An asparagine stands out on the last helix of this target, a thioredoxin family protein from Microbacteriaceae: its polar side chain sits among leucines, valines and alanines. The binder is an antibody Fv. All structures and binding effects described here are predicted by computer, and none has been measured in a laboratory.

Target: MKLLFFASSFCEPCIQTRAVLDQASTLVPALTIAELDAVSHEAEAERAGIRSTPTVIVLDQDDAEVFRAEGVPTLNQVLVALAKAV

Starting design: VH: QVQLVQSGAEVKKPGASVKVSCKASGYTFTDDSINWVRQAPGQGLEWMGWIFPGIRVTNYAQKVQGRVTMTADTSTSTAYMDLRSLRSDDTAVYYCARDDYDLERLISEPGAVWGQGTTVTVSS VL: DIVMTQTPLSLSVTPGQPASISCKSSQSLFLLGGPTELYWYLQKPGQPPQLLIYEVSNRASGVPDRFSGSGSGTDFTLKISRVEAEDVGIYYCMQAFNLSPTFGQGTKVEIK

Modelled complex:
Amino acid sequence: MKLLFFASSFCEPCIQTRAVLDQASTLVPALTIAELDAVSHEAEAERAGIRSTPTVIVLDQDDAEVFRAEGVPTLNQVLVALAKAV
Amino acid sequence: QVQLVQSGAEVKKPGASVKVSCKASGYTFTDDSINWVRQAPGQGLEWMGWIFPGIRVTNYAQKVQGRVTMTADTSTSTAYMDLRSLRSDDTAVYYCARDDYDLERLISEPGAVWGQGTTVTVSS
Amino acid sequence: DIVMTQTPLSLSVTPGQPASISCKSSQSLFLLGGPTELYWYLQKPGQPPQLLIYEVSNRASGVPDRFSGSGSGTDFTLKISRVEAEDVGIYYCMQAFNLSPTFGQGTKVEIK
Repeated sequence: MKLLFFASSFCEPCIQTRAVLDQASTLVPALTIAELDAVSHEAEAERAGIRSTPTVIVLDQDDAEVFRAEGVPTLNQVLVALAKAV
Repeated sequence: QVQLVQSGAEVKKPGASVKVSCKASGYTFTDDSINWVRQAPGQGLEWMGWIFPGIRVTNYAQKVQGRVTMTADTSTSTAYMDLRSLRSDDTAVYYCARDDYDLERLISEPGAVWGQGTTVTVSS
Repeated sequence: DIVMTQTPLSLSVTPGQPASISCKSSQSLFLLGGPTELYWYLQKPGQPPQLLIYEVSNRASGVPDRFSGSGSGTDFTLKISRVEAEDVGIYYCMQAFNLSPTFGQGTKVEIK
């Protein structure tokens, strides 16, 4: 299970999002999180259609997107998305 | 039509165990979480724990940590709550409740559907 | 655990009159740019609880528009603009902000 977290500098909601994702990682050891600075990784952000930060994307085993949150996701949204990604 | 059907009433002695079942229908069982909530006679609602059957992740209330195990059988769409070392203050109605998370609309509805409840009586 | 405190614990209301229930959390439920995971349930006599309000202020399907929710941070309110006989029961707020959801103590609403 993979999750992409697009963040930026000076982003207060990114701090909250990181806290949510840390909880999810503790609960789901198989979860792989890639945190990407949207400015430093402009090409990846553009390919993913990132319009704002934070943006969280959950991918299934075929790298298909099953969930996207623009803003701080809830822990329950993340866990449900991981369940759909299995 | 989403439905949760629970097993029947149980009478137990202190120190015994009880296992309550919750059979789900009308939705994809692995897509959403199931909560277990109990209500002692004349008392409020007390959350006991949740399970995400699709990823087999659980979390339990601190008060019952170490005495409870929540499991799910995805082949029968049935969730189970096993409470051990029963005490008289475990006498309650035990509910399962299905959460409804719509990831496309970003709408979260925990406890959207509840089972009918299972009365567990613990007495000497 | 986040403690949810409801006031009052009991209301006796003349039919057609408004009712208001307060729910306070021991810590903020605020997510910047995200939803606030605060919910209201009604348990009618002899029935399981049912979802009434999701995410602070949104009515669940089939819930009449006389029910409204509001609030932010630590302070939340459920209002019934005109109480009807079918509104009798116990009202619970619940947070799902963290790993361990918790309920308020409940507010019993009765008709005078």

Numbering runs sequentially along each chain rather than by an antibody scheme. Binder residues are marked VH or VL, and unmarked residues belong to the target. Each variant is made from, and compared with, the best design so far.

Q: VH I34, in CDR-H1, has no consistent contact with the target. What does VH I34M do?

A: Predicted binding is about the same, and the substitution is dropped. Methionine also stays clear of the target, so the interface probably gains nothing from the exchange.

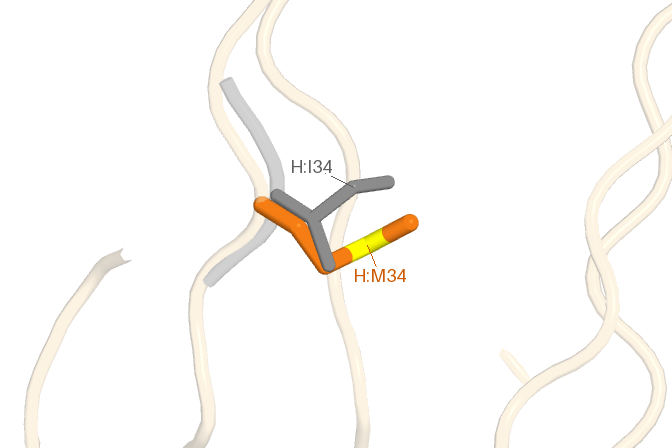
VH I34M, with no target residue near enough to draw; close-ups show the old side chain in gray, the new in orange and target residues in blue. Dashes in these pictures mark polar contacts in a single prediction; a bond that most other predictions lack is treated as absent in the text.

Q: VL L31, in CDR-L1, rests against Q16, V72 and T74. How does VL L31I fare?

A: It is expected to be a weaker binder, so leucine stays. Isoleucine keeps only V72. It branches closer to the backbone, which may stop it spanning the same surface.

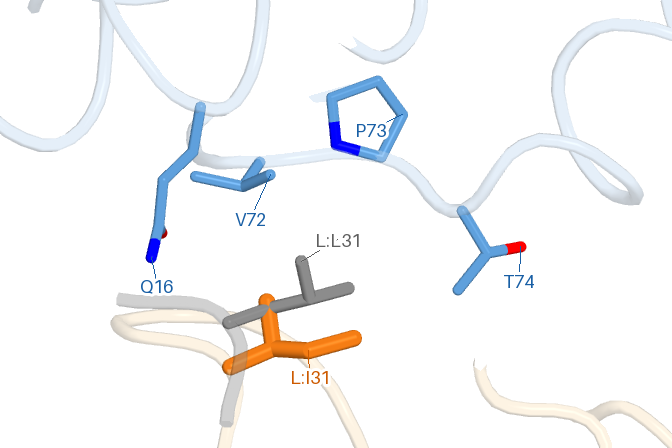
VL L31I with target Q16, V72, P73 and T74.

Q: In the same loop, VL P35 lies against T74. What follows from VL P35R?

A: A weaker binder is expected, and proline is retained. Arginine leaves T74 and only grazes Q77, although VH F52 picks up N76. A flexible, charged chain is probably a poor replacement for a compact ring that also stiffens the loop.

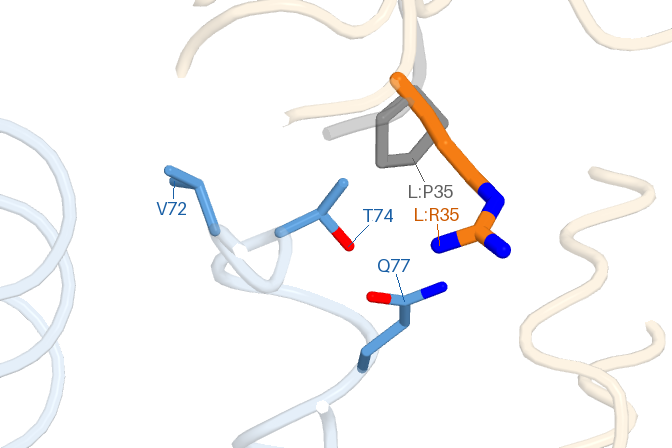
VL P35R with target V72, T74 and Q77.

Q: VL E37, also in CDR-L1, touches T74 and hydrogen-bonds to it. What about VL E37V?

A: Expected binding hardly moves, and glutamate remains. Valine cannot make the side-chain bond and scarcely reaches T74, suggesting that this bond contributes little overall.

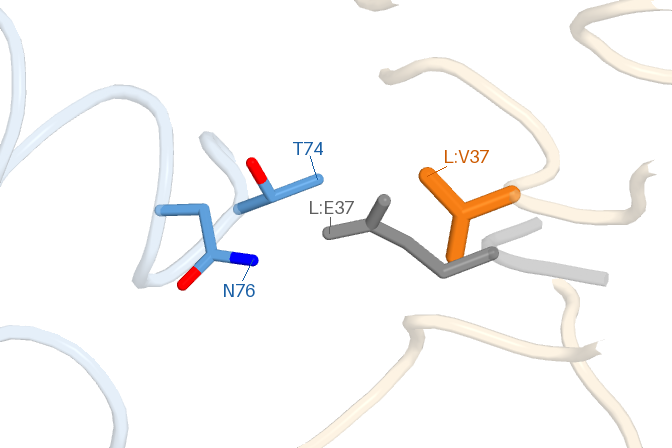
VL E37V with target T74 and N76.

Q: VH I55, in CDR-H2, sits against A83. How does VH I55L compare?

A: This variant is expected to be a stronger binder and becomes the best design so far. Leucine contacts M1, L79 and L82 as well as A83, while VL E37 and the backbone of VL A96 gain hydrogen bonds to N76. Broader coverage of the helix's hydrophobic face is a plausible reason.

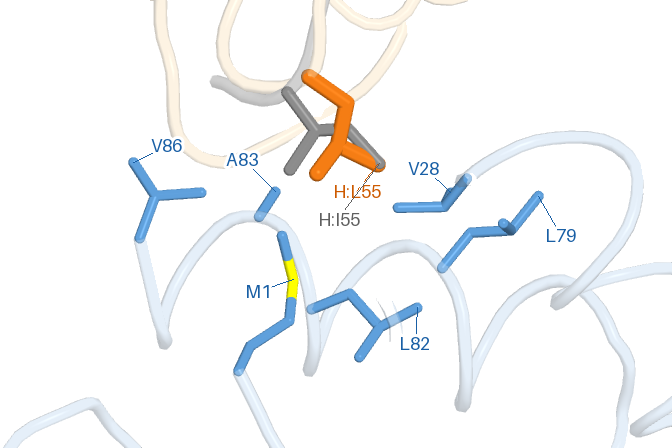
VH I55L with target M1, V28, L79, L82, A83 and V86.

Q: VH D31, in CDR-H1, forms a salt bridge with K84. What happens with VH D31E?

A: The prediction is essentially level, so aspartate stays. Glutamate keeps the bridge and adds packing on K84, but the contacts of VH W50 with L79, VL L99 with L27 and VL A96 with N76 disappear. Either acid seems able to serve the lysine.

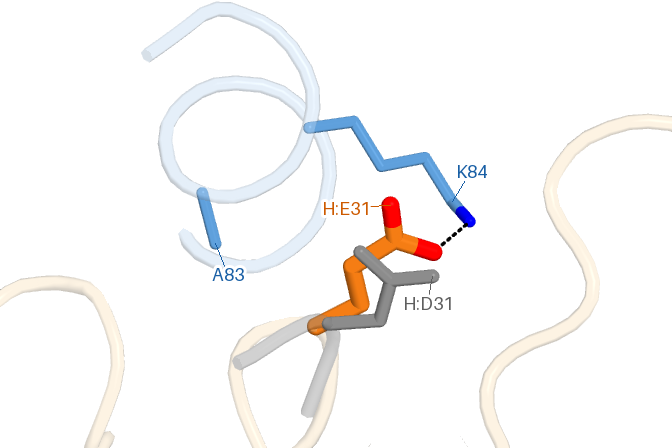
VH D31E with target A83 and K84.

Q: VL F97, in CDR-L3, just brushes Q16. What is the effect of VL F97Y?

A: It is expected to bind about equally well and is not adopted. Tyrosine brushes Q16 too, and its hydroxyl apparently finds no partner on the target.

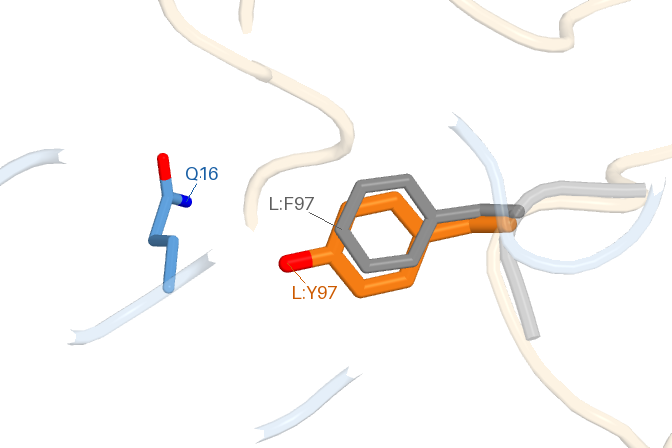
VL F97Y with target Q16.

Q: VH S108 and VH P110, in CDR-H3, and VL P101, in CDR-L3, all lack lasting target contacts. What comes of VH S108D/P110L with VL P101Y?

A: The combination is expected to be a stronger binder, and all three substitutions are carried forward. VH D108 hydrogen-bonds to T74 and Q77 and lies against Q77, VL Y101 hydrogen-bonds to N76, and VH L110 skims N76.

Elsewhere, VH F52 gains N76 and VH L106 gains F67 and A69, while VH W50 loses L27, VL L31 loses T74, and the VL F30 backbone loses its bond to Q16. New partners for the polar start of the helix probably help, but this variant cannot apportion the credit.

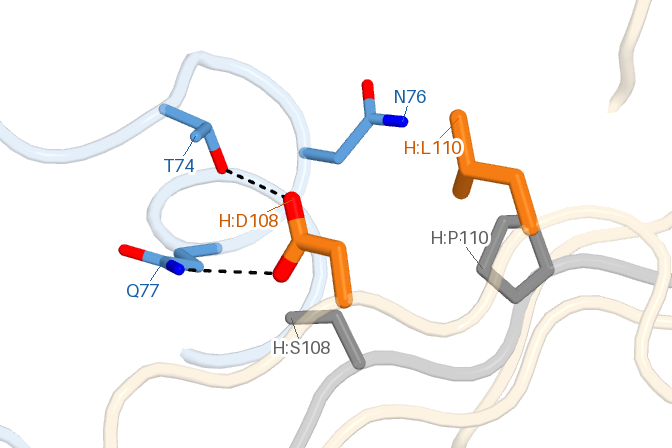
VH S108D/P110L with target T74, N76 and Q77.

Q: VH D108 now bonds to T74 and Q77. Where does VH D108T lead?

A: The expectation is a weaker binder, so aspartate is kept. Threonine makes only glancing contact with Q77. VH Y101 loses its bond to N76, and VH L106 loses A69 and its backbone bond to Q77, though CDR-L1 gains backbone bonds to Q16 and V72. Aspartate's carboxylate probably anchors CDR-H3 in a way that the shorter hydroxyl of threonine, or the original serine, cannot.

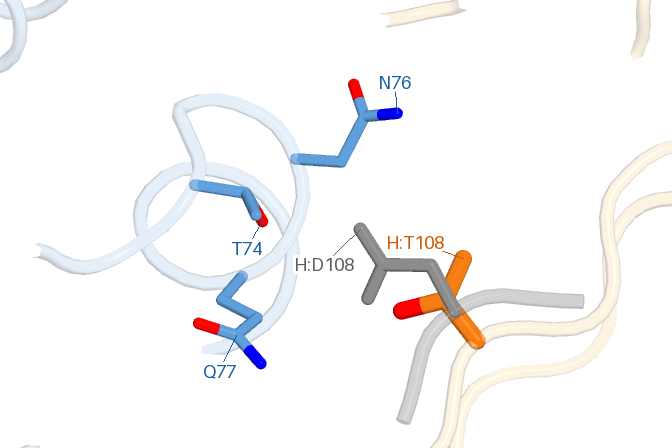
VH D108T with target T74, N76 and Q77.

Q: VL G33, in CDR-L1, shares a backbone-to-backbone hydrogen bond with V72. How does VL G33N turn out?

A: No clear change in binding is predicted, and glycine stays. Asparagine loses the bond and only lightly meets P13 and V72, so that bond appears dispensable.

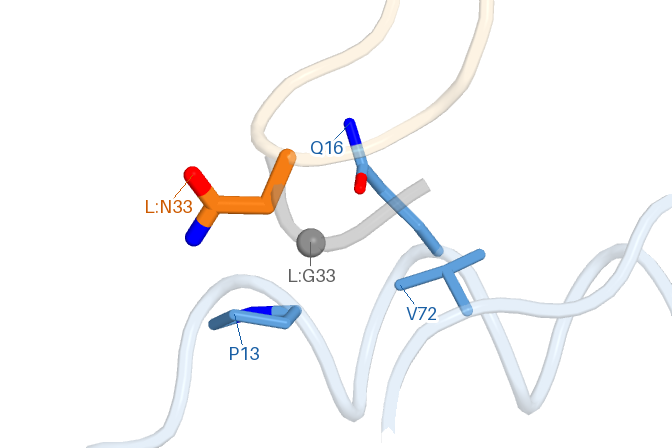
VL G33N with target P13, Q16 and V72.

Q: VH G54, in CDR-H2, grazes A83; in CDR-L3, VL L99 contacts Q23 and L75, and VL Y101 bonds to N76. What of VH G54L with VL L99V/Y101R?

A: This set is expected to be a weaker binder and is discarded. Each new residue keeps its predecessor's contacts, so the cause may lie elsewhere. VH F52 and VH Y101 lose, respectively, their packing and hydrogen bond with N76, and VH L106 loses A69. Regained contacts with L27, Q16 and T74 apparently do not compensate. No single substitution can be blamed.

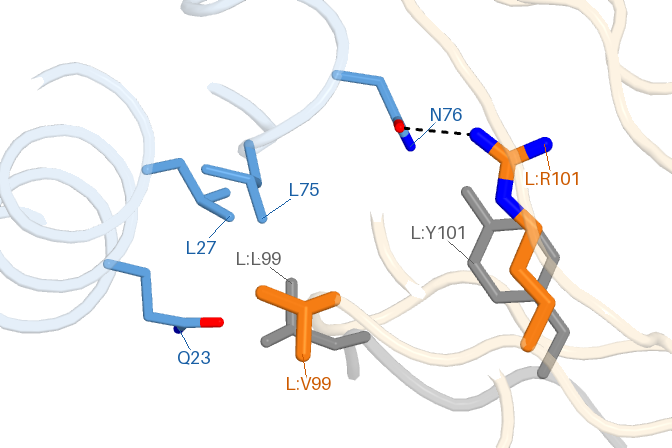
VL L99V/Y101R with target Q23, L27, L75 and N76.

Q: VH T30, in CDR-H1, and VH G54 both skim A83, while VL F30, in CDR-L1, has no regular contact. How does VH T30E/G54F with VL F30H perform?

A: It is expected to be a comparable binder, and none of the three is kept. VH E30 and VL H30 make no lasting contact, VH F54 still only skims A83, and VH D31 settles against A83. These positions seem peripheral, although opposing effects could cancel.

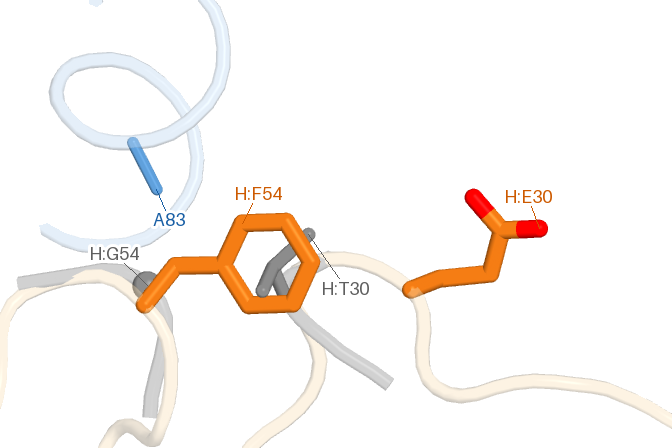
VH T30E/G54F with target A83.

Q: VH L55 currently rests on L79, L82 and A83. What results from VH L55V?

A: A stronger binder is expected, and valine is carried forward. It touches the same residues, while VL G33 loses its bond to V72 and VL L99 loses L75. The contacts do not explain the gain. Both leucine and valine reach L79 and L82, unlike the starting isoleucine, but valine is tested only in this later background.

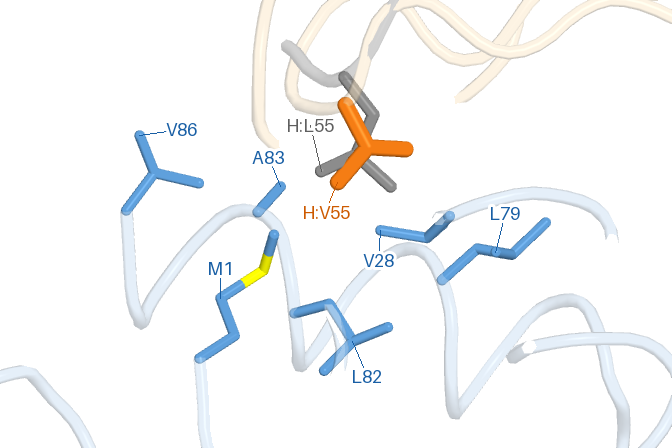
VH L55V with target M1, V28, L79, L82, A83 and V86.

Q: VH I107, in CDR-H3, is at the edge of contact with Q77. What does VH I107E bring?

A: Predicted binding holds steady, and isoleucine remains. Glutamate is just as marginal at Q77, suggesting an exposed position that tolerates charge.

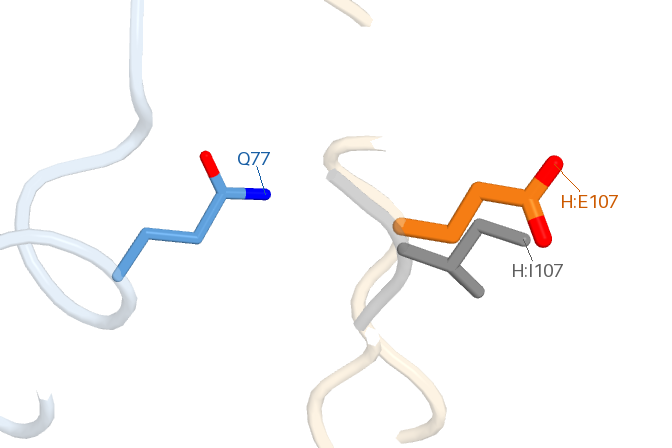
VH I107E with target Q77.

Q: VH L103, in CDR-H3, nestles among F67, Q77, V80, A81 and K84. What is the outcome of VH L103I?

A: The variant is expected to be a weaker binder, so leucine is retained. Isoleucine has the same neighbors, and VL L99 regains L75, which leaves the decline unexplained by contacts. Its branching may fit this pocket less comfortably.

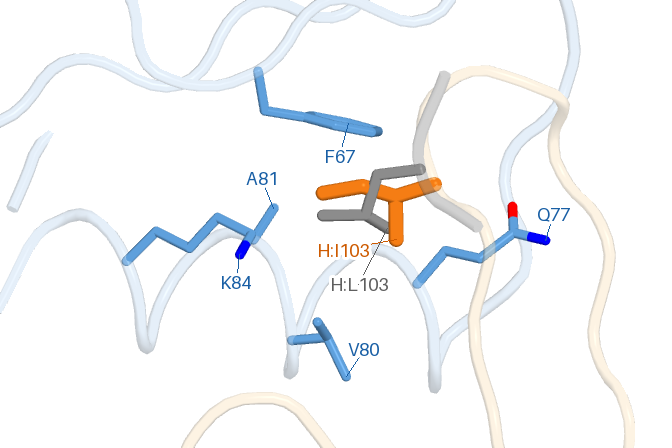
VH L103I with target F67, Q77, V80, A81 and K84.

The best design overall carries VH I55V/S108D/P110L and VL P101Y. It is expected to be a far stronger binder than the starting design, and its interface is modelled with confidence.

Final design: VH: QVQLVQSGAEVKKPGASVKVSCKASGYTFTDDSINWVRQAPGQGLEWMGWIFPGVRVTNYAQKVQGRVTMTADTSTSTAYMDLRSLRSDDTAVYYCARDDYDLERLIDELGAVWGQGTTVTVSS VL: DIVMTQTPLSLSVTPGQPASISCKSSQSLFLLGGPTELYWYLQKPGQPPQLLIYEVSNRASGVPDRFSGSGSGTDFTLKISRVEAEDVGIYYCMQAFNLSYTFGQGTKVEIK

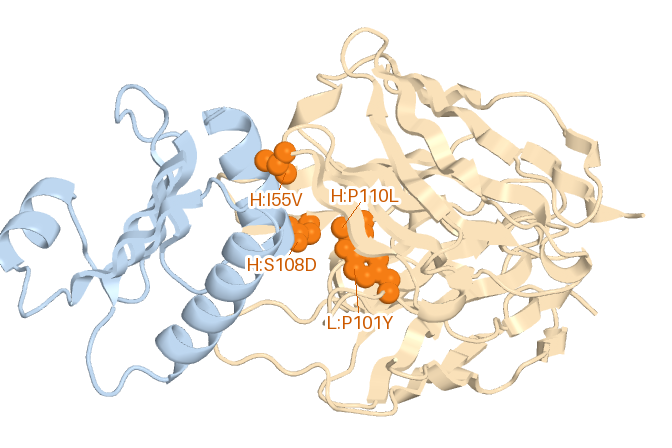
The final complex, with the target pale blue, the binder pale orange and side chains that differ from the start as orange spheres.

For this target, the predictions favor polar partners at the start of the last helix and closely fitted hydrophobic side chains along it. Aspartate at VH 108 serves T74 and Q77, while tyrosines at VH 101 and VL 101 bond to N76. Leucine at VH 103 fills the pocket between F67 and the helix, with VH L106 alongside. VH F52 covers N76, L79 and V80, and a small valine at VH 55 suits L79, L82 and A83. Either acid at VH 31 pairs with K84, and CDR-L1 does well with leucine at VL 31 and proline at VL 35.

The same predictions argue against isoleucine at VL 31 or VH 103, arginine at VL 35, threonine at VH 108, and VH G54L combined with VL L99V/Y101R. Substitutions that leave a side chain at the fringe of the interface without a new partner offer little expected gain.